# Reading a nanobody interface on a Pseudarthrobacter antitoxin

The surface this nanobody covers is made mostly of β-strands, with nonpolar side chains lying among polar and charged ones and a loop alongside. It belongs to a type II toxin-antitoxin system prevent-host-death family antitoxin from an unclassified Pseudarthrobacter, possibly just one domain of it. All structures and effects on binding here are computed estimates, untested by experiment.

Target sequence: MAAFELIMTITAENKAAMDHQIAEAERIAIARAVVDGTKGIMVTRHKPNLCTVVLSDEVPYGLTRERLLM

Starting nanobody: QVQLVESGGGLVQAGGSLRLSCAASRRTSKFYAMAWFRQAPGKEREFVAKIITIVNLTTYGDSVKGRFTISRDNAEYLVYLQMDSLKPEDTAVYYCAATRRVEYGDDPDDYDYWGQGTQVTVSS

Folding the sequences together gives this model.
């Protein structure tokens, strides 16, 4: 069965702040993914000001995917 | 393993309300999303509502928007469906479902864990 781990929930006021925080969360997620060894990274944009970064075994190790939800 | 058990179904008159509960054998935060589906006789399972557990975001099927509310309890073992302004068309077996998949949608096939269902009957 699929497994996931929440790395960070990001709330930001504008695109530049969001992009900066996603980049930082992705660095944290990469470090965690290396230790885990079985998951890639999924960045999900739930709303313009709300994003999550998770590790998921649905994403191949070493890859980052993005998903847009309105 | 993982068990989901629905309760709270029954018979209600049109315009009435019911609250369904789904008890999970694991903390609901262990799932990425939890959802309610419903199935009327002779029809396919229809998406009703879902909650993305890690952000508590809710989404509803068009036919129930404004009338139904999905929520989670603070202890993280229950998911609720508050159903208001019920119509005869809401008559169905209601199923609680859960997934750990981050690439999921409103299709029943995206959900790996299912309850046994609870009957809701809305009389005119």
């Amino acid at each position: 069965m699929a497994a996931f781990e929440l790395i960070m929930t990001i709330t930001a006021e504008n695109k530049a702040a969001m992009d900066h925080q996603i980049a930082e969360a992705e660095r944290i997620a990469i470090a965690r993914a290396v230790v885990d060894g079985t998951k890639g990274i999924m960045v999900t944009r739930h709303k313009p000001n709300l994003c999550t970064v998770v590790l998921s075994d649905e994403v191949p190790y070493g890859l980052t995917r993005e998903r847009l939800l309105m | 393993q993982v068990q989901l058990v629905e309760s709270g179904g029954g018979l209600v008159q049109a315009g009435g309300s019911l609250r369904l509960s789904c008890a999970a054998s694991r903390r609901t935060s262990k799932f990425y999303a939890m959802a309610w589906f419903r199935q009327a006789p002779g029809k396919e399972r229809e998406f009703v509502a879902k909650i993305i557990t890690i952000v508590n975001l809710t989404t509803y099927g068009d036919s129930v928007k404004g009338r139904f509310t999905i929520s989670r309890d603070n202890a993280e073992y229950l998911v609720y469906l508050q159903m208001d302004s019920l119509k005869p068309e809401d008559t169905a077996v209601y199923y609680c479902a859960a997934t750990r998949r981050v690439e999921y949608g409103d299709d029943p096939d995206d959900y790996d864990y299912w309850g046994q269902g609870t009957q809701v009957t809305v009389s005119s």

Numbering runs sequentially along each chain and follows no antibody scheme. Every substitution is in the binder, and each variant is built on the running best and compared with it.

## 1. p.Val102Trp

The binder's Val102, in CDR3, rests against the target's Phe4, Met42 and Ser56, and its backbone hydrogen-bonds to Glu58 and Arg67. Suppose you need a binder at least as good as the running best. Does p.Val102Trp clear that bar?

No, it is predicted to fall far short. No reliable binding pose emerges, probably because the indole ring is too bulky for the space valine occupies.

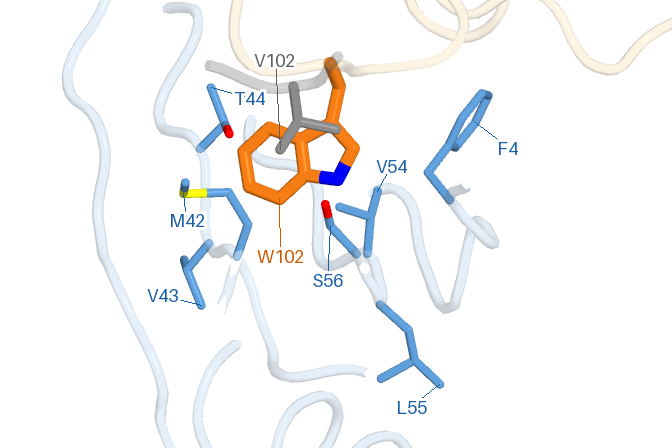
p.Val102Trp is laid onto the earlier pose near Phe4, Met42 and Ser56, with the old side chain gray, the new one orange and target residues blue. The close-ups each come from a single predicted structure, whose polar contacts are dashed; the text follows the consensus of the predictions, so the two can differ.

## 2. p.Leu57Ile

Leu57, in CDR2, touches the target's His46. Would you call p.Leu57Ile better, worse or a tie?

A predicted tie, so leucine stays. Isoleucine reaches the target's Lys47 and Leu50 as well as His46, but touching more residues need not mean a stronger hold.

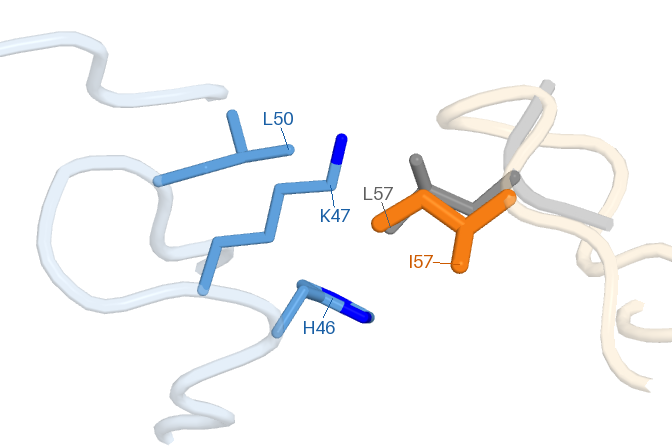
p.Leu57Ile is shown beside the target's His46, Lys47 and Leu50.

## 3. p.Arg100Ser

Arg100, in CDR3, lies against the target's Ala2. Would p.Arg100Ser make the binder better?

Probably not; predicted binding looks unchanged, and the substitution is left behind. Serine touches the target's Met1 and Ala2. Elsewhere, the binder's Phe31 meets Met1, and its Glu103 loses a backbone hydrogen bond to the target's Glu58. Arginine's length and charge seem dispensable here.

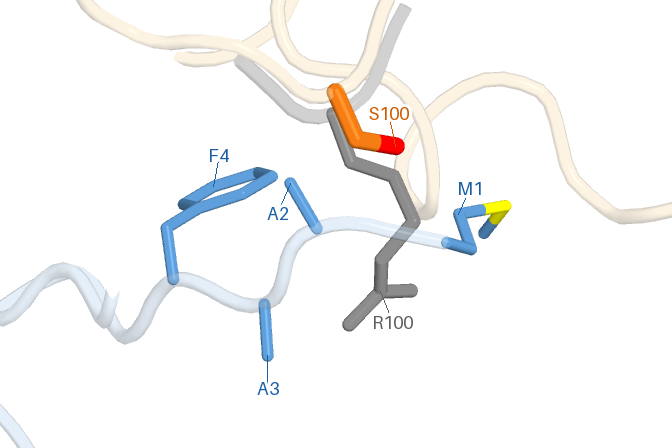
p.Arg100Ser is shown with the target's Met1 through Phe4.

## 4. p.Lys30Ser and p.Leu57Ile

Lys30, in CDR1, only grazes the target's Phe4, while Leu57 leans on its His46. With p.Lys30Ser and p.Leu57Ile together, is the variant at least as good as the running best?

Yes, it is expected to match it, which is not enough to replace it. Ser30 is just as peripheral as lysine, and Ile57 again meets the target's His46, Lys47 and Leu50.

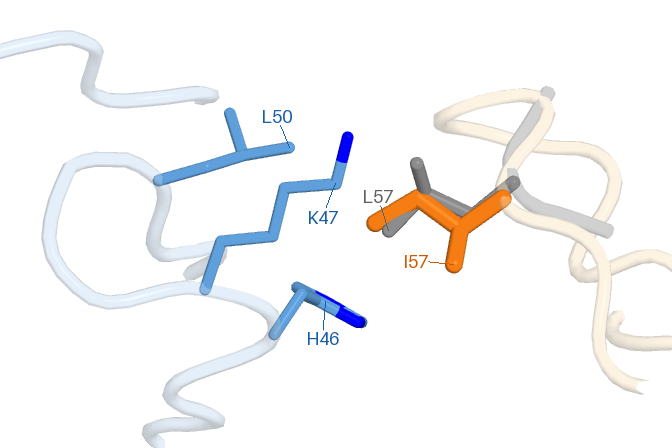
p.Leu57Ile is drawn with the target's His46, Lys47 and Leu50.

## 5. p.Val102Thr

p.Val102Thr swaps a methyl for a hydroxyl on the side chain facing the target's Phe4, Met42 and Ser56. Is that better, worse or a tie?

Worse, by prediction. The complex has no dependable pose. Since threonine is nearly valine's shape, the likely trouble is a polar group in a spot suited to hydrocarbon.

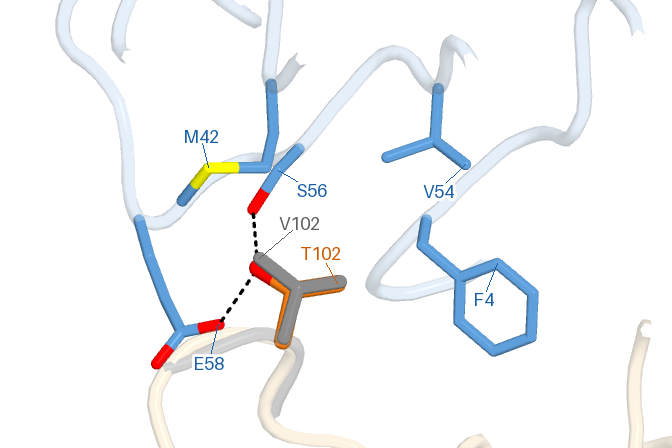
p.Val102Thr is shown among the target's Phe4, Met42, Val54, Ser56 and Glu58.

## 6. p.Leu57Glu

p.Leu57Glu puts a negative charge where leucine touches the target's His46. Would it improve the binder?

Probably not; modelled binding is about the same, and leucine remains. Glutamate gives up His46, lies against the target's Lys47 and Leu50, and forms a salt bridge with Lys47. That bridge may only repay the lost packing and the cost of shedding water.

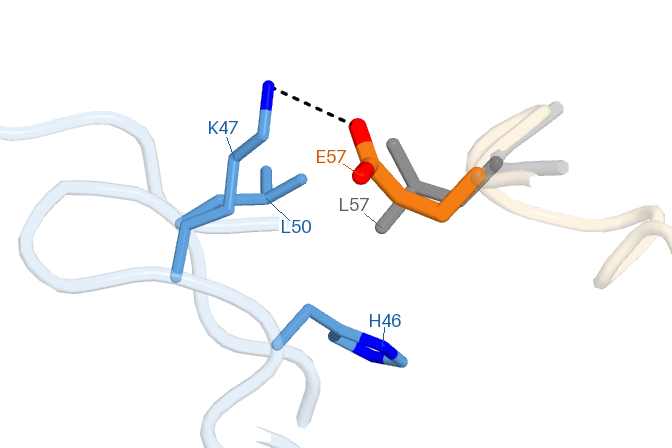
p.Leu57Glu is shown near the target's His46, Lys47 and Leu50.

## 7. p.Glu103Gly

Glu103, in CDR3, touches the target's Met42 and forms a salt bridge with Arg65. Its backbone hydrogen-bonds to the target's Glu58, whose like charge sits close by. Does p.Glu103Gly hold its own against the running best?

No, it is predicted to fall short, and its placement on the target is uncertain. Glycine removes any repulsion, but also the salt bridge and packing, and it may loosen the loop.

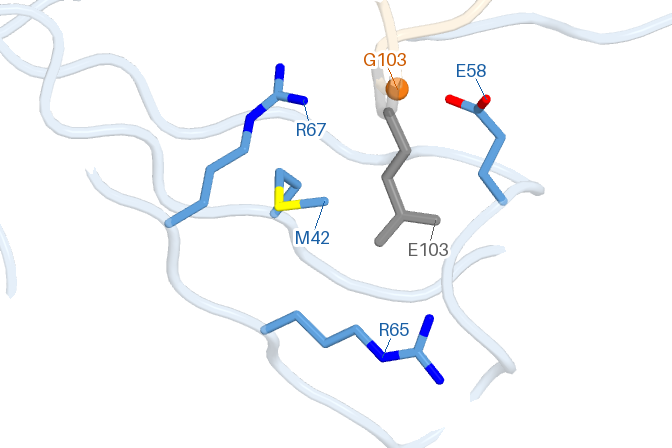
p.Glu103Gly is shown with the target's Met42, Glu58, Arg65 and Arg67.

## 8. p.Ser29Gly

Ser29, in CDR1, just brushes the target's Phe4. Which describes p.Ser29Gly: better, worse or a tie?

A computed tie, so serine stays. Glycine makes no consistent target contact, and there was apparently little to lose.

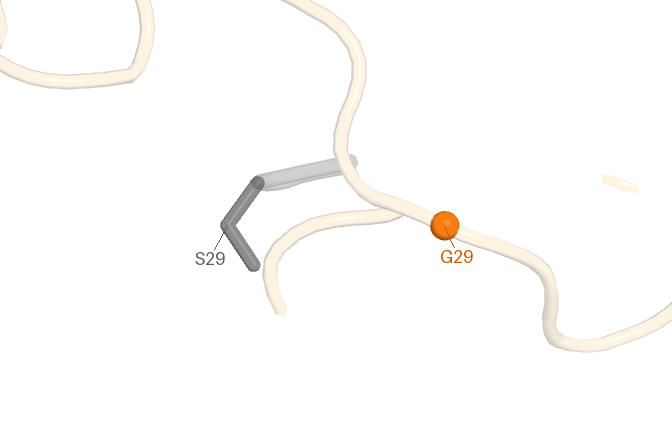
p.Ser29Gly is shown with the old binder laid onto the new pose and no target residue near enough to draw.

## 9. p.Val102Ile

p.Val102Ile adds one carbon to the side chain that meets the target's Phe4, Met42 and Ser56. Would that make the binder better?

Probably, yes, and by a large predicted margin. This variant becomes the running best.

Ile102 sits against the target's Met42, Val54, Ser56 and Glu58, keeping the backbone hydrogen bonds to Glu58 and Arg67. The binder's Tyr32 gains a hydrogen bond to Arg67. Its Arg101 comes off Glu58, and its Glu103 leaves both Met42 and the like charge of Glu58. Isoleucine plausibly fills the site more completely while staying nonpolar and β-branched.

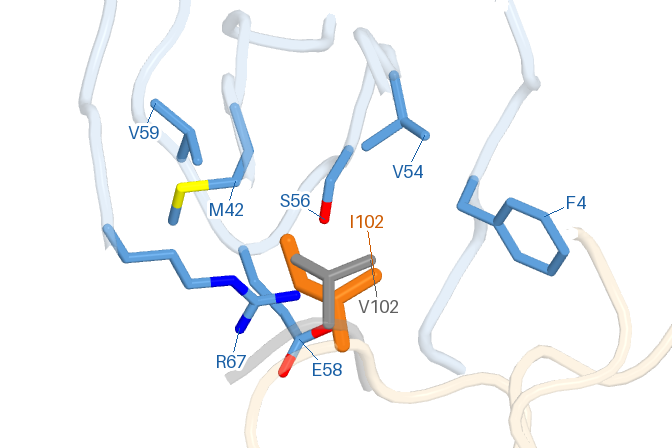
p.Val102Ile is shown among the target's Phe4, Met42, Val54, Ser56, Glu58 and Arg67.

## 10. p.Ile102Gln

Ile102 now fills the space by the target's Met42, Val54, Ser56 and Glu58. If you must at least equal the running best, will p.Ile102Gln do?

No, predicted binding is far weaker, with no trustworthy pose. A flexible, polar amide probably cannot replace compact hydrocarbon here.

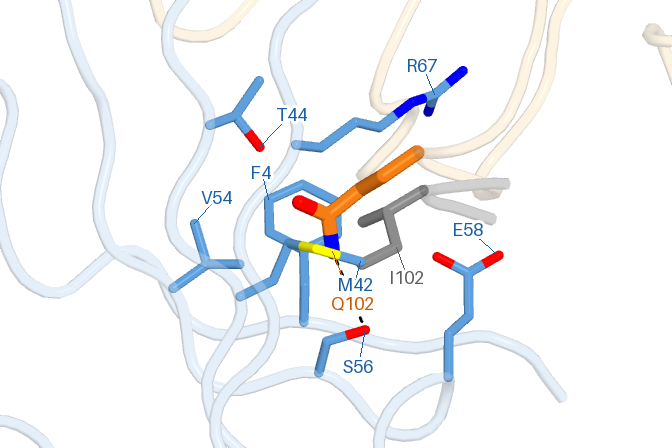
p.Ile102Gln is shown near the target's Met42, Val54, Ser56 and Glu58.

## 11. p.Lys30Ser and p.Arg100Ser

Lys30 skims the target's Phe4, and Arg100 now only skims its Ala2, Phe4 and Glu58. Are p.Lys30Ser and p.Arg100Ser together better, worse or a tie?

They tie in the prediction and are not kept. Both serines remain marginal, which may explain the indifference. The binder's Arg101 returns to the target's Glu58, and Glu103 again approaches that like charge.

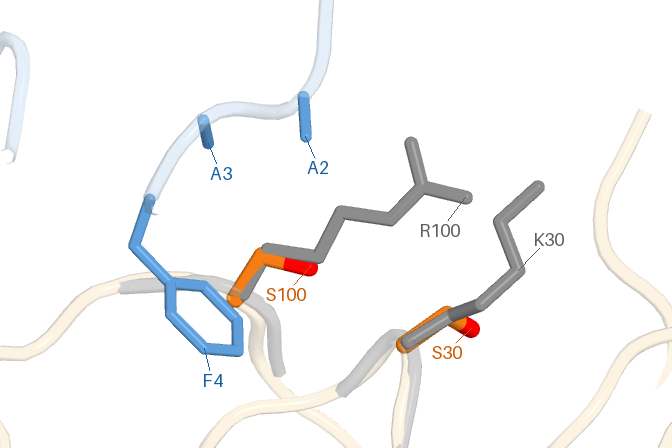
p.Arg100Ser and p.Lys30Ser are shown with the target's Ala2, Ala3 and Phe4.

## 12. p.Lys30Ser and p.Leu57Ile

With Ile102 in place, Lys30 grazes the target's Phe4, and Leu57 contacts its His46 and Leu50. Would p.Lys30Ser with p.Leu57Ile improve this binder?

Probably, yes: predicted binding is better, and both substitutions join the running best. Ser30 still hardly reaches Phe4, while Ile57 keeps His46 and trades Leu50 for Lys47.

These contacts do not explain the gain, and neither substitution can be credited alone. The same pair tied alongside Val102, so its effect may depend on the rest of the binder.

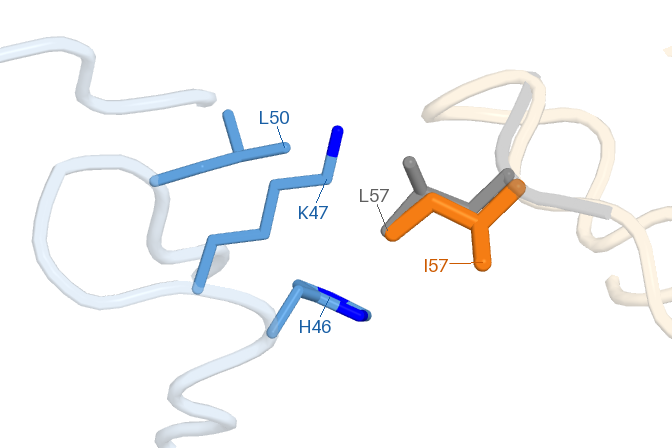
p.Leu57Ile appears next to the target's His46, Lys47 and Leu50.

## 13. p.Ile102Thr

In the running best, Ile102 presses on the target's Met42, Ser56 and Glu58. Does p.Ile102Thr meet the standard it sets?

No, it is expected to fall well below. Threonine keeps the backbone bonds, touches the target's Phe4 and Ser56, and adds hydrogen bonds to Ser56 and Glu58, but loses Met42. The new polar bonds seem a poor exchange for nonpolar packing.

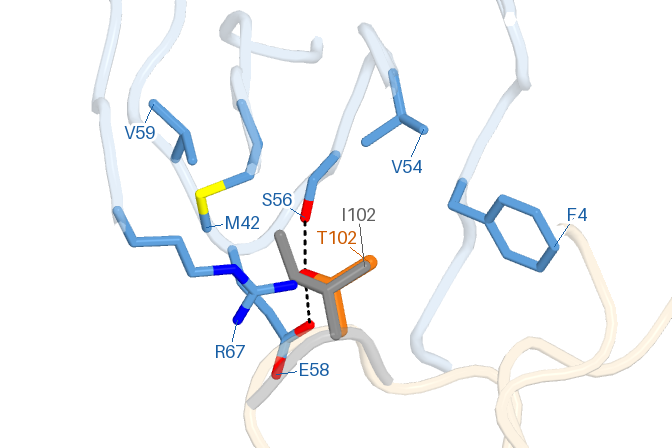
p.Ile102Thr is shown among the target's Phe4, Met42, Ser56, Glu58 and Arg67.

## 14. p.Ser30His and p.Tyr32Ser

In CDR1, Ser30 brushes the target's Phe4, while Tyr32 rests on Phe4 and hydrogen-bonds to Arg67. Do p.Ser30His and p.Tyr32Ser come out better, worse or tied?

Much worse, as modelled. His30 stays peripheral, and Ser32 touches Phe4 but loses the bond to Arg67. The binder's Glu103 loses its packing on the target's Glu58 and a salt bridge it has been making with Arg67. Added contacts from Ile57 and Ile102 do not compensate. Losing tyrosine is the likelier cause, though the pair cannot establish that.

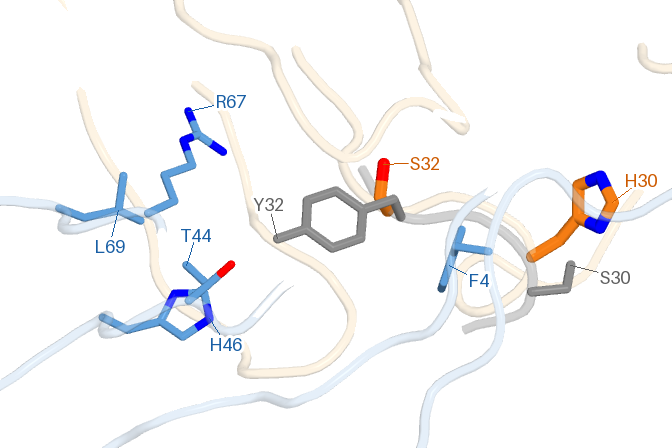
p.Tyr32Ser and p.Ser30His are shown with the target's Phe4, Thr44, His46, Arg67 and Leu69.

## 15. p.Tyr32Asp and p.Ile52Thr

Tyr32 links the target's Phe4 and Arg67, and the binder's Ile52, in CDR2, lies on the target's His46. Would p.Tyr32Asp with p.Ile52Thr help?

Probably not; the prediction is far worse and yields no settled pose. Both substitutions remove nonpolar surface, and either or both could be responsible.

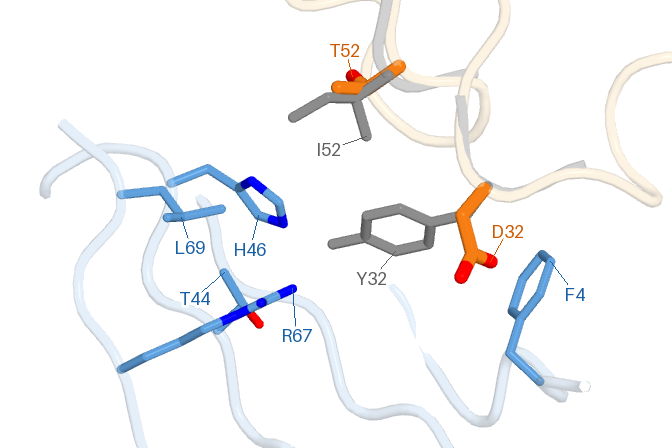
p.Tyr32Asp and p.Ile52Thr are laid onto the earlier pose near the target's Phe4, His46 and Arg67.

## 16. p.Val55Ile and p.Arg101Asn

Val55, in CDR2, touches the target's His46 and Leu50, and Arg101, in CDR3, touches its Ala2 and Glu58. Do p.Val55Ile and p.Arg101Asn at least match the running best?

No, they are predicted to miss by a wide margin. Ile55 keeps His46 but exchanges Leu50 for the target's Thr9 and Thr52, and Asn101 retains only Glu58. The binder's Ile54 loses the target's Thr52, and its Ile57 loses Lys47. Extra bulk may displace CDR2, or the positive charge near Glu58 may be missed.

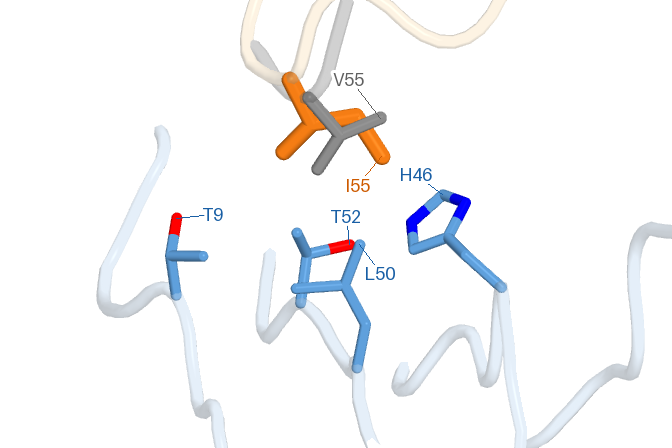
p.Val55Ile is shown with the target's Thr9, His46, Leu50 and Thr52.

## What this target wants from a binder

The best design overall carries p.Lys30Ser, p.Leu57Ile and p.Val102Ile. It has a confidently modelled interface and is predicted to bind far better than the start.

Final nanobody: QVQLVESGGGLVQAGGSLRLSCAASRRTSSFYAMAWFRQAPGKEREFVAKIITIVNITTYGDSVKGRFTISRDNAEYLVYLQMDSLKPEDTAVYYCAATRRIEYGDDPDDYDYWGQGTQVTVSS

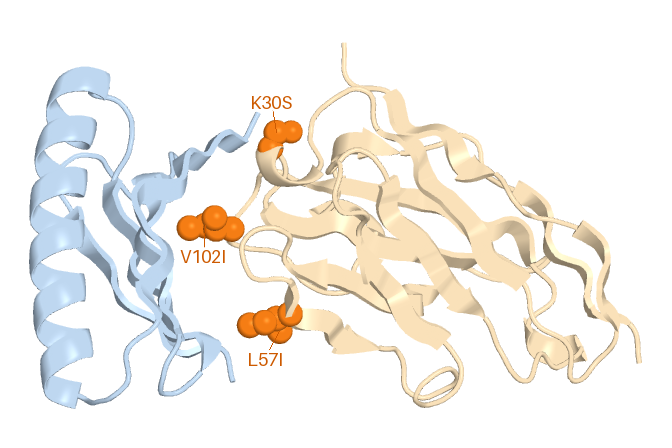
The final complex shows the target in pale blue, the binder in pale orange and the side chains that differ from the start as orange spheres.

The predictions most clearly favor isoleucine at binder position 102, set against the target's Met42, Ser56 and Glu58, with backbone hydrogen bonds to Glu58 and Arg67. They also favor keeping the binder's Glu103, which ends up paired with the target's Arg67. With less certainty, since they change only in pairs, they support the aromatic Tyr32 between the target's Phe4 and Arg67, and Arg101 beside its Glu58.

In CDR2, the favored design uses branched nonpolar side chains. The binder's Ile52, Val55 and Ile57 gather around the target's His46, and its Ile54, never varied, covers the target's Phe4, Leu6 and Thr52. Binder positions 29, 57 and 100 tolerate the single substitutions tried, and Ser30 with Ile57 is favored once Ile102 is present.

The predictions argue against bulky or polar side chains at 102, glycine at 103, and the pairs that shrink Tyr32 or combine Ile55 with Asn101. They also suggest that an added hydrogen bond or salt bridge is worth little here if packing is given up to make it.